# Nanobody replacements against a fungal ABM domain, explained residue by residue

The surface this nanobody covers is mostly greasy. It combines a helix carrying two phenylalanines, a second helix rich in alanine, a loop with a tryptophan, a proline and an arginine, and a strand that offers an isoleucine and a histidine. The target is an ABM domain-containing protein from the *Hyaloscypha hepaticicola*/*Rhizoscyphus ericae* species complex. All structures and outcomes here are computed, plausible but never tested at the bench.

Target: MAQIASTCEAGTIITLNAWVDPSNCEKYLKLFEPIAAELRKHPENLFTAICVNPTDPGHIRIVHGWSKDSAWFFETFVNGNESFQSFNAETAPMWIKPRVIEHFDRYVEG

Starting nanobody: EVQLVESGGGLVQAGGSLRLSCVASGIKYGLIEMAWYRQPPGNERDWVATIVGDVTVYADSVKGRFTVSRDNAKNTLYLQMNSLEPEDTATYYCWDNLEDIWGQGTLVTVSS

A model of the two together, with the target as the first chain:
Amino acid sequence: MAQIASTCEAGTIITLNAWVDPSNCEKYLKLFEPIAAELRKHPENLFTAICVNPTDPGHIRIVHGWSKDSAWFFETFVNGNESFQSFNAETAPMWIKPRVIEHFDRYVEG
Amino acid sequence: EVQLVESGGGLVQAGGSLRLSCVASGIKYGLIEMAWYRQPPGNERDWVATIVGDVTVYADSVKGRFTVSRDNAKNTLYLQMNSLEPEDTATYYCWDNLEDIWGQGTLVTVSS
């Protein structure tokens, strides 16, 4: 009987950390809202969470999970996505330091 | 695997110019979100400039003097440095944010 190989296709969690002057935090969040809505329309999107750091005003963290791996995410959204490009152009002047993007393999409990 | 190799550093007189290159290999997504950092002798790495798509952002200390650009056909990131000052003396590194990979650096020495 052939052994069915276990796959590690768990998808990814992407985080984006941005730091803006606290006076721009609301504007940044409002600009991200339509991006979040667009991400949530994709069947591969497991969730999209928009977070603010309660002890560091102006620190925003976006956490989003996908049923596909990080390579799929970046090829799909970063390399030609008009919405991301427009968002980046409008928000980059608000940054007080470089943003940080991280990606992790998703662990699925079983 | 992604690798980043910087070049173009050297000795230059104050007021001079240099162009640094960062050649990337193994890039899966293109040069989407990249940055230049520098480490002055005996100090921490400092951010210099970031490019995200077609958008560029600069640290206040280099704004107006430095320009970041890229050539996707060559998988190369550039840093044009003009009006160099002795305080620009540092090892310059490129960084790929998506892969969290650093190059080995290229030394720039600006003499008075």

Numbering simply counts along each chain, so it won't match the usual antibody schemes. In the starting model, binder CDR1 places Y29 on target A71 and F74, I32 on V78 and N79, and E33 in a salt bridge with R99. Framework residues Y37 and W47 cover P98. CDR2 sets V52, V55 and V57 along N88, A89, A92 and W95. In CDR3, N97 and L98 reach R99, I101, F74 and H103. Each design below is compared with the running best, which at first is this starting nanobody.

## G to L at position 53, V to D at position 57, N to I at position 97

Two replacements are in CDR2 and one is in CDR3. Binder G53 has no steady target contact, V57 sits against target A92 and W95, and N97 touches I101 while its side chain hydrogen-bonds to the backbone of R99 and I101. The modelled interface deteriorates badly, and the running best stays. The model finds no dependable placement for this design, so there are no new contacts to read. One possible factor is the negative charge D57 brings to a greasy spot, but the three changes can't be separated.

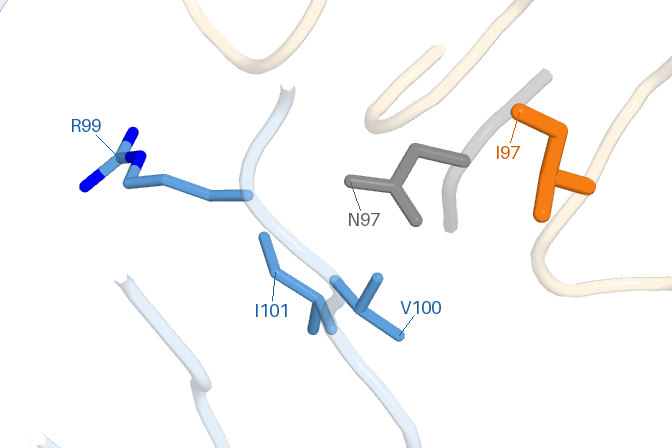
Close-up of N to I at binder position 97, old side chain gray and new one orange, with target R99, V100 and I101 in blue. Dashes in these pictures mark polar contacts in a single prediction; only those that persist from model to model count as bonds in the text.

## N to W at position 97

This design changes only binder N97, the CDR3 residue that hydrogen-bonds to the backbone of target R99 and I101. It is a poorer predicted binder than the running best, which is kept. W97 lies against L16, R99 and I101 and keeps a hydrogen bond to the backbone of R99, but the one to I101 is gone. The extra ring contact probably doesn't repay that lost polar contact here.

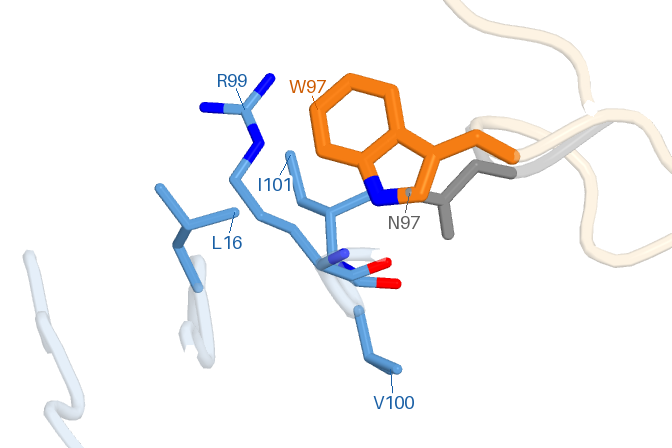
Close-up of N to W at binder position 97, with target L16, R99, V100 and I101.

## E to D at position 33, V to L at position 57, N to V at position 97

Binder E33 in CDR1 forms the salt bridge with target R99, V57 in CDR2 rests on A92 and W95, and N97 in CDR3 makes its two backbone hydrogen bonds. With all three replaced, the design underperforms the running best in silico by a wide margin and is dropped. Again the model gives no trustworthy pose. Valine can't hydrogen-bond through its side chain as asparagine does, which may contribute, though the blame can't be assigned among the three.

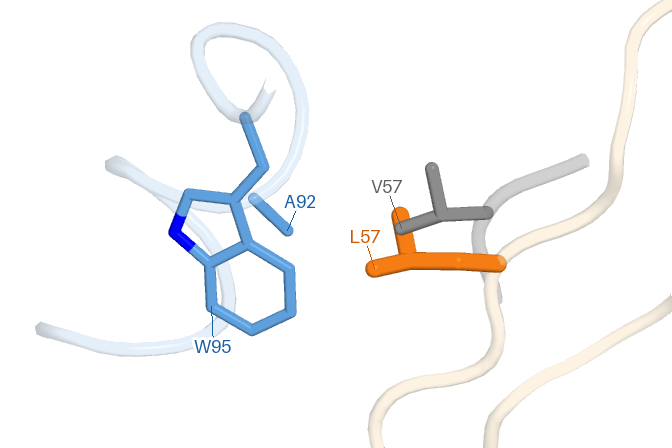
Close-up of V to L at binder position 57, with target A92 and W95.

## K to N at position 28, Y to K at position 29, V to A at position 52

In CDR1, binder K28 has no steady contact and Y29 covers target A71 and F74. In CDR2, V52 nestles against N88 and W95. This combination is predicted to bind more weakly, so the running best is unchanged. N28 still contacts nothing steadily, K29 only grazes F74, and A52 has just faint contact with N88, W95 and R99. The likely reason is lost greasy surface, as lysine has no aromatic ring and alanine is smaller than valine.

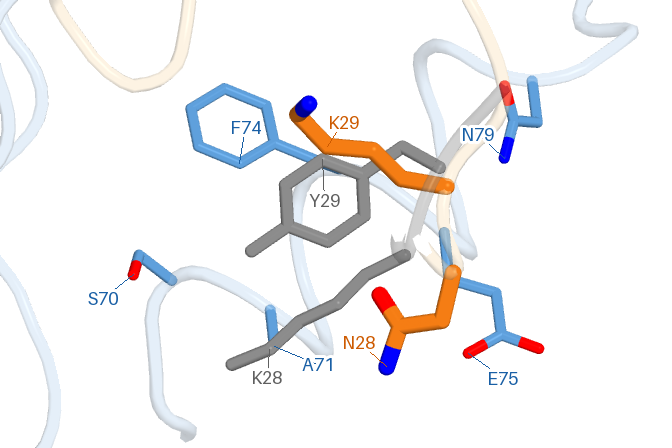
Close-up of Y to K at position 29 and K to N at position 28 of the binder, with target S70, A71, F74, E75 and N79.

## Y to D at position 29, I to L at position 32, L to I at position 98

Binder Y29 and I32 belong to CDR1, on target A71 and F74 and on V78 and N79 respectively. L98 in CDR3 touches F74 and I101, and its backbone hydrogen-bonds to H103. The modelled interaction is about as strong as before, and the running best is retained. D29 now sits near E75, which has the same charge, while L32 adds F74 to its old contacts and I98 keeps those of L98. The gain at L32 may offset the poor charge match at D29, but nothing here isolates either effect.

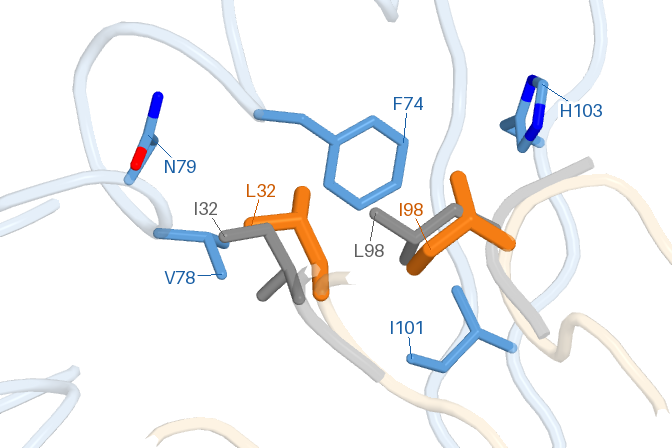
Close-up of L to I at position 98 and I to L at position 32 of the binder, with target F74, V78, N79, I101 and H103.

## I to R at position 32

The CDR1 residue I32, which covers target V78 and N79, is replaced alone. The modelled interface gets worse, and the running best remains. R32 makes no steady contact with the target. A charged side chain is probably a poor partner for a greasy residue like V78.

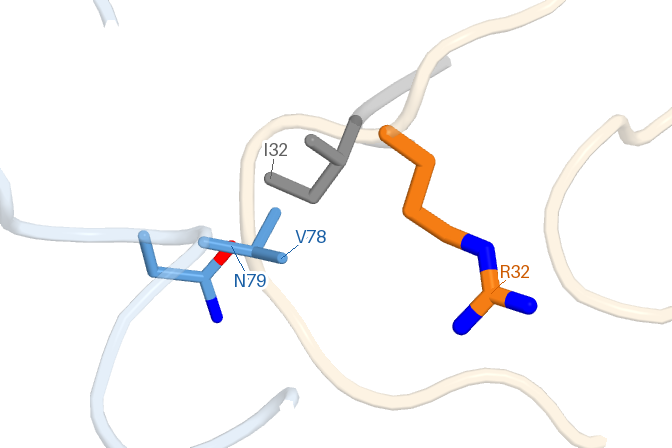
Close-up of I to R at binder position 32, with target V78 and N79.

## V to Y at position 52, G to L at position 53, V to W at position 57

All three positions are in CDR2. Binder V52 touches target N88 and W95, G53 touches nothing steadily, and V57 touches A92 and W95. The design is a much poorer predicted binder, and the running best stands. No reliable pose emerges. All three replacements are larger than the residues they replace, so crowding is a reasonable guess, but which of them matters remains unknown.

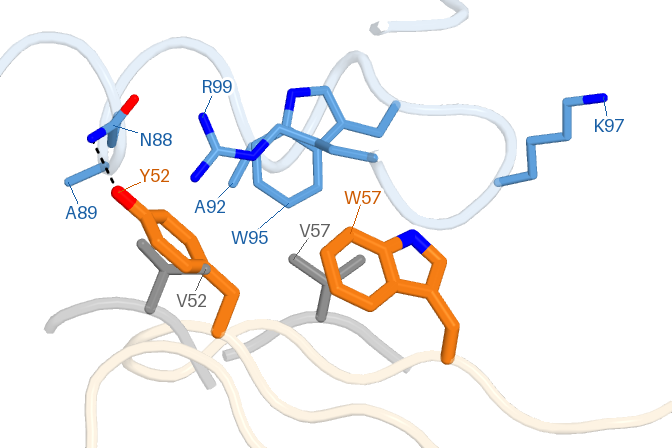
Close-up of V to Y at position 52 and V to W at position 57 of the binder, with target N88, A89, A92, W95, K97 and R99.

## L to W at position 98

Binder L98, in CDR3, lies against target F74 and I101, with its backbone hydrogen-bonded to H103. Replacing it alone gives a design that outperforms the running best in silico and takes its place. W98 keeps the backbone hydrogen bond and spreads over F73, F74, V78, I101 and H103. Nearby, Y29 gains a hydrogen bond to S70 and contact with H103, and I32 reaches F74. A large aromatic side chain likely suits this greasy, partly aromatic patch because it covers more of it.

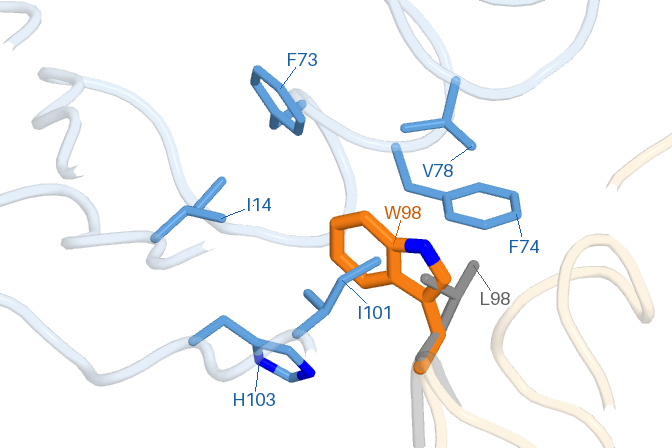
Close-up of L to W at binder position 98, with target I14, F73, F74, V78, I101 and H103.

## G to S at position 30

The running best now carries W98. Its CDR1 residue G30 only grazes target F74. With serine there, the predicted strength hardly moves, and the running best is kept. S30 makes the same faint contact. Around it, binder W98 gains S70 and a hydrogen bond to H103 but leaves V78, while Y29 loses its hydrogen bond to S70 and its contact with H103. These gains and losses plausibly cancel.

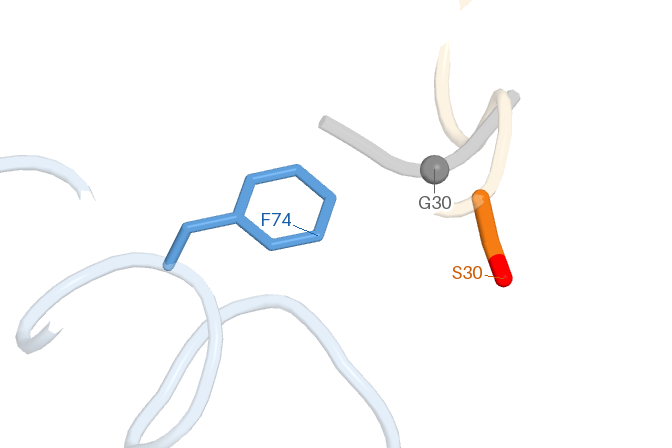
Close-up of G to S at binder position 30, with target F74.

## N to W at position 97, again

The replacement at binder N97 returns, this time next to W98. N97 still touches target I101 and hydrogen-bonds to the backbone of R99 and I101. The modelled interface is neither clearly stronger nor clearly weaker, and the running best stays. W97 covers L16, R99 and I101, but both hydrogen bonds are missing. Added ring contact and lost polar contact may roughly balance.

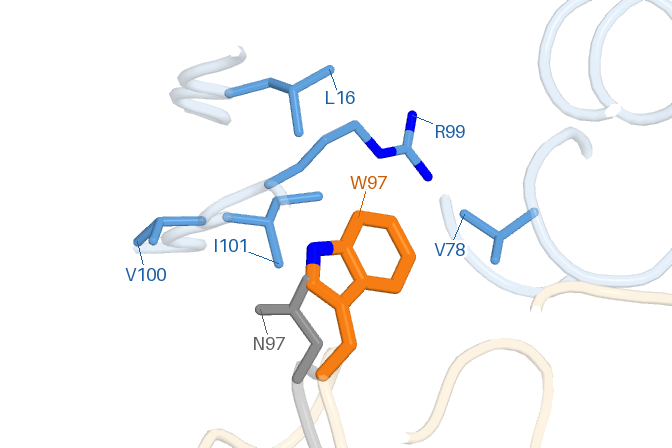
Close-up of N to W at binder position 97, made beside W98, with target L16, V78, R99, V100 and I101.

## G to S at position 30, V to I at position 52, N to W at position 97

Here a replacement in each CDR is combined. Binder G30 grazes target F74, V52 sits on N88 and W95, and N97 makes its backbone hydrogen bonds to R99 and I101. The design is predicted to bind more tightly than the running best and replaces it. S30 now rests on F74 and hydrogen-bonds to N79, I52 keeps the contacts of V52, and W97 covers L16, R99 and I101 while hydrogen-bonding to the backbone of R99. S30 and W97 each made little difference alone beside W98, so the gain may come from the combination or from I52, which is never tested by itself.

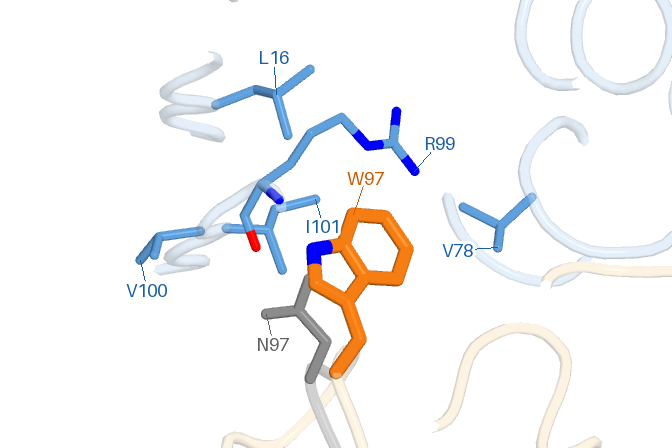
Close-up of N to W at binder position 97, made together with the changes at 30 and 52, with target L16, V78, R99, V100 and I101.

## I to H at position 32

The running best now has S30, I52, W97 and W98. Its CDR1 residue I32 covers target V78 and N79. Histidine at this position makes the modelled interaction far weaker, so the change is not carried forward. H32 touches F74 instead, and binder Y29 and S30 both lose their own contact with F74. Histidine is more polar than isoleucine, which probably makes it a worse match for V78.

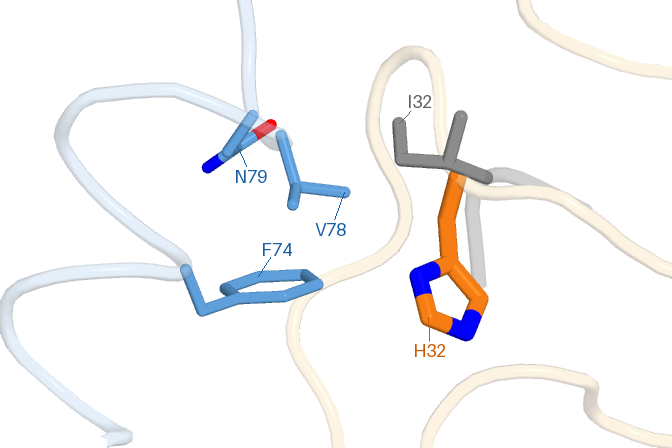
Close-up of I to H at binder position 32, with target F74, V78 and N79.

## W to F at position 98

Binder W98, in CDR3, touches target S70, F73, F74, V78, I101 and H103, and its backbone hydrogen-bonds to H103. With phenylalanine in its place, the design falls far behind the running best in silico and is discarded. The model no longer settles on a pose. Phenylalanine is smaller, but the starting design held a confident pose with leucine here, so size alone doesn't explain the result.

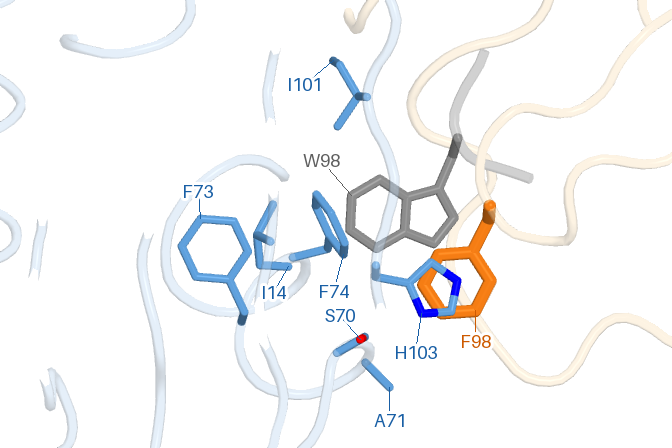
Close-up of W to F at binder position 98, with target I14, S70, A71, F73, F74, I101 and H103.

## Y to R at position 29

In the running best, the CDR1 residue Y29 touches target F74. Arginine there yields a poorer predicted binder, and the running best holds. R29 still lies on F74, and binder I32 now reaches F74 too, while S30 loses it. Swapping a neutral aromatic ring for a charged, non-aromatic chain is the probable cost.

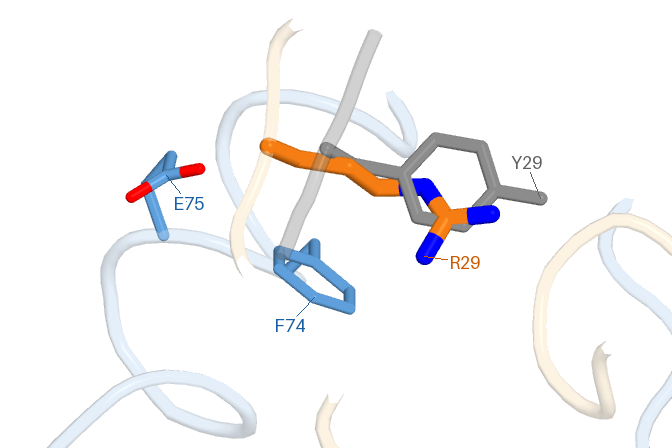
Close-up of Y to R at binder position 29, with target F74 and E75.

## Y to A at position 29

The same tyrosine, resting on target F74, is cut back to alanine. This design is predicted to bind more weakly than the running best, which stays in place. A29 has only slight contact with F74 and E75. Binder I32 gains F74, but S30 loses both F74 and its hydrogen bond to N79. Alanine is probably too small to replace the ring.

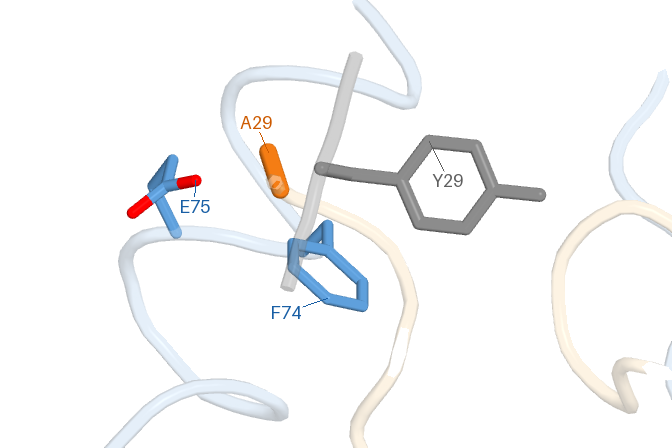
Close-up of Y to A at binder position 29, with target F74 and E75.

## Y to H at position 29

Histidine now replaces binder Y29, again at the contact with target F74. The modelled interface deteriorates sharply, and the running best is unchanged. Yet H29 keeps the contact with F74, and I32 gains one. The contacts therefore don't account for so large a drop.

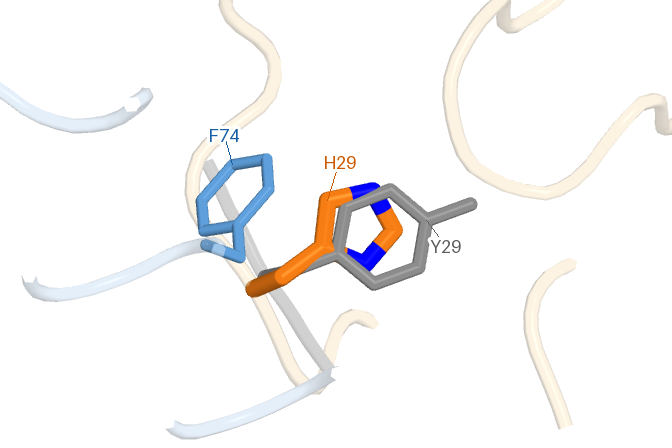
Close-up of Y to H at binder position 29, with target F74.

## S to Y at position 30, I to Q at position 52, W to P at position 98

Binder S30 rests on target F74 and hydrogen-bonds to N79, I52 sits on N88 and W95, and W98 covers its broad patch from S70 to H103. Replacing all three makes a far poorer predicted binder, so the running best is kept. No dependable pose is found. Proline lacks the large aromatic surface of tryptophan, which may weigh heavily, but the other two changes could also contribute.

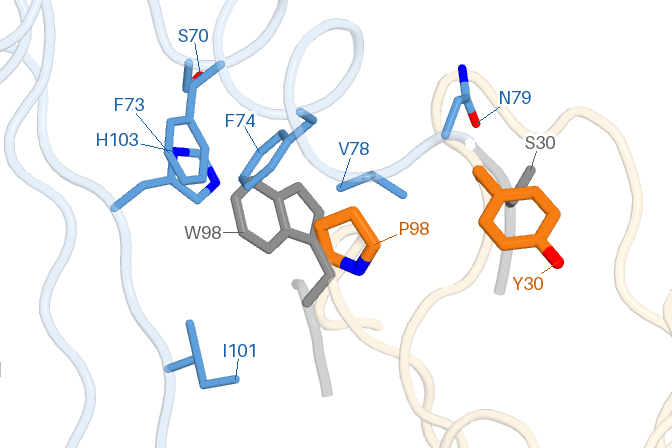
Close-up of W to P at position 98 and S to Y at position 30 of the binder, with target S70, F73, F74, V78, N79, I101 and H103.

## The overall best design

The best design is the one that joins S30, I52 and W97 to the earlier W98. It is predicted to bind far more tightly than the starting nanobody, and its modelled pose is confident.

Final nanobody: EVQLVESGGGLVQAGGSLRLSCVASGIKYSLIEMAWYRQPPGNERDWVATIIGDVTVYADSVKGRFTVSRDNAKNTLYLQMNSLEPEDTATYYCWDWWEDIWGQGTLVTVSS

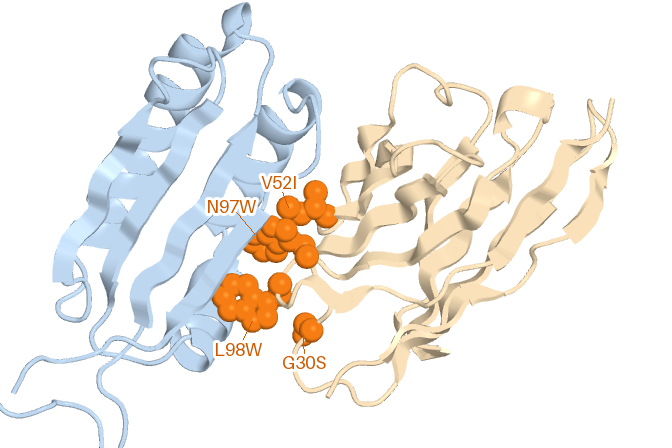
The whole final complex, target pale blue and binder pale orange, with the side chains that differ from the start shown as orange spheres.

## What this target wants from a binder

The predictions favor a broad, greasy binder surface with a few well-placed polar contacts. Position 98 stands out: tryptophan there covers target F73, F74, V78, I101 and H103, and its gain over leucine is seen in isolation. Phenylalanine is strongly disfavored once the other changes are in place, and proline fails as part of a trio.

Position 97 depends on its surroundings. Tryptophan is worse than asparagine beside L98, about equal beside W98, and part of the winning combination with S30 and I52. Isoleucine and valine appear only in groups that fail, so the case against them is weaker.

In CDR1, position 32 favors a greasy side chain against target V78 and N79, and both arginine and histidine are predicted to hurt. Position 29 favors tyrosine on F74. Arginine, alanine and histidine each do worse alone, and lysine does worse in a group, while aspartate is tolerated in one mixed design. Serine at 30 is harmless alone and helpful, at most, in company.

In CDR2, valine or isoleucine at 52 and valine at 57 suit the surface around N88, A92 and W95. The alternatives there were tried only in combinations, so avoiding charge or great bulk is a cautious suggestion. E33, facing R99, is worth keeping for its opposite charge, although its only replacement also came with others.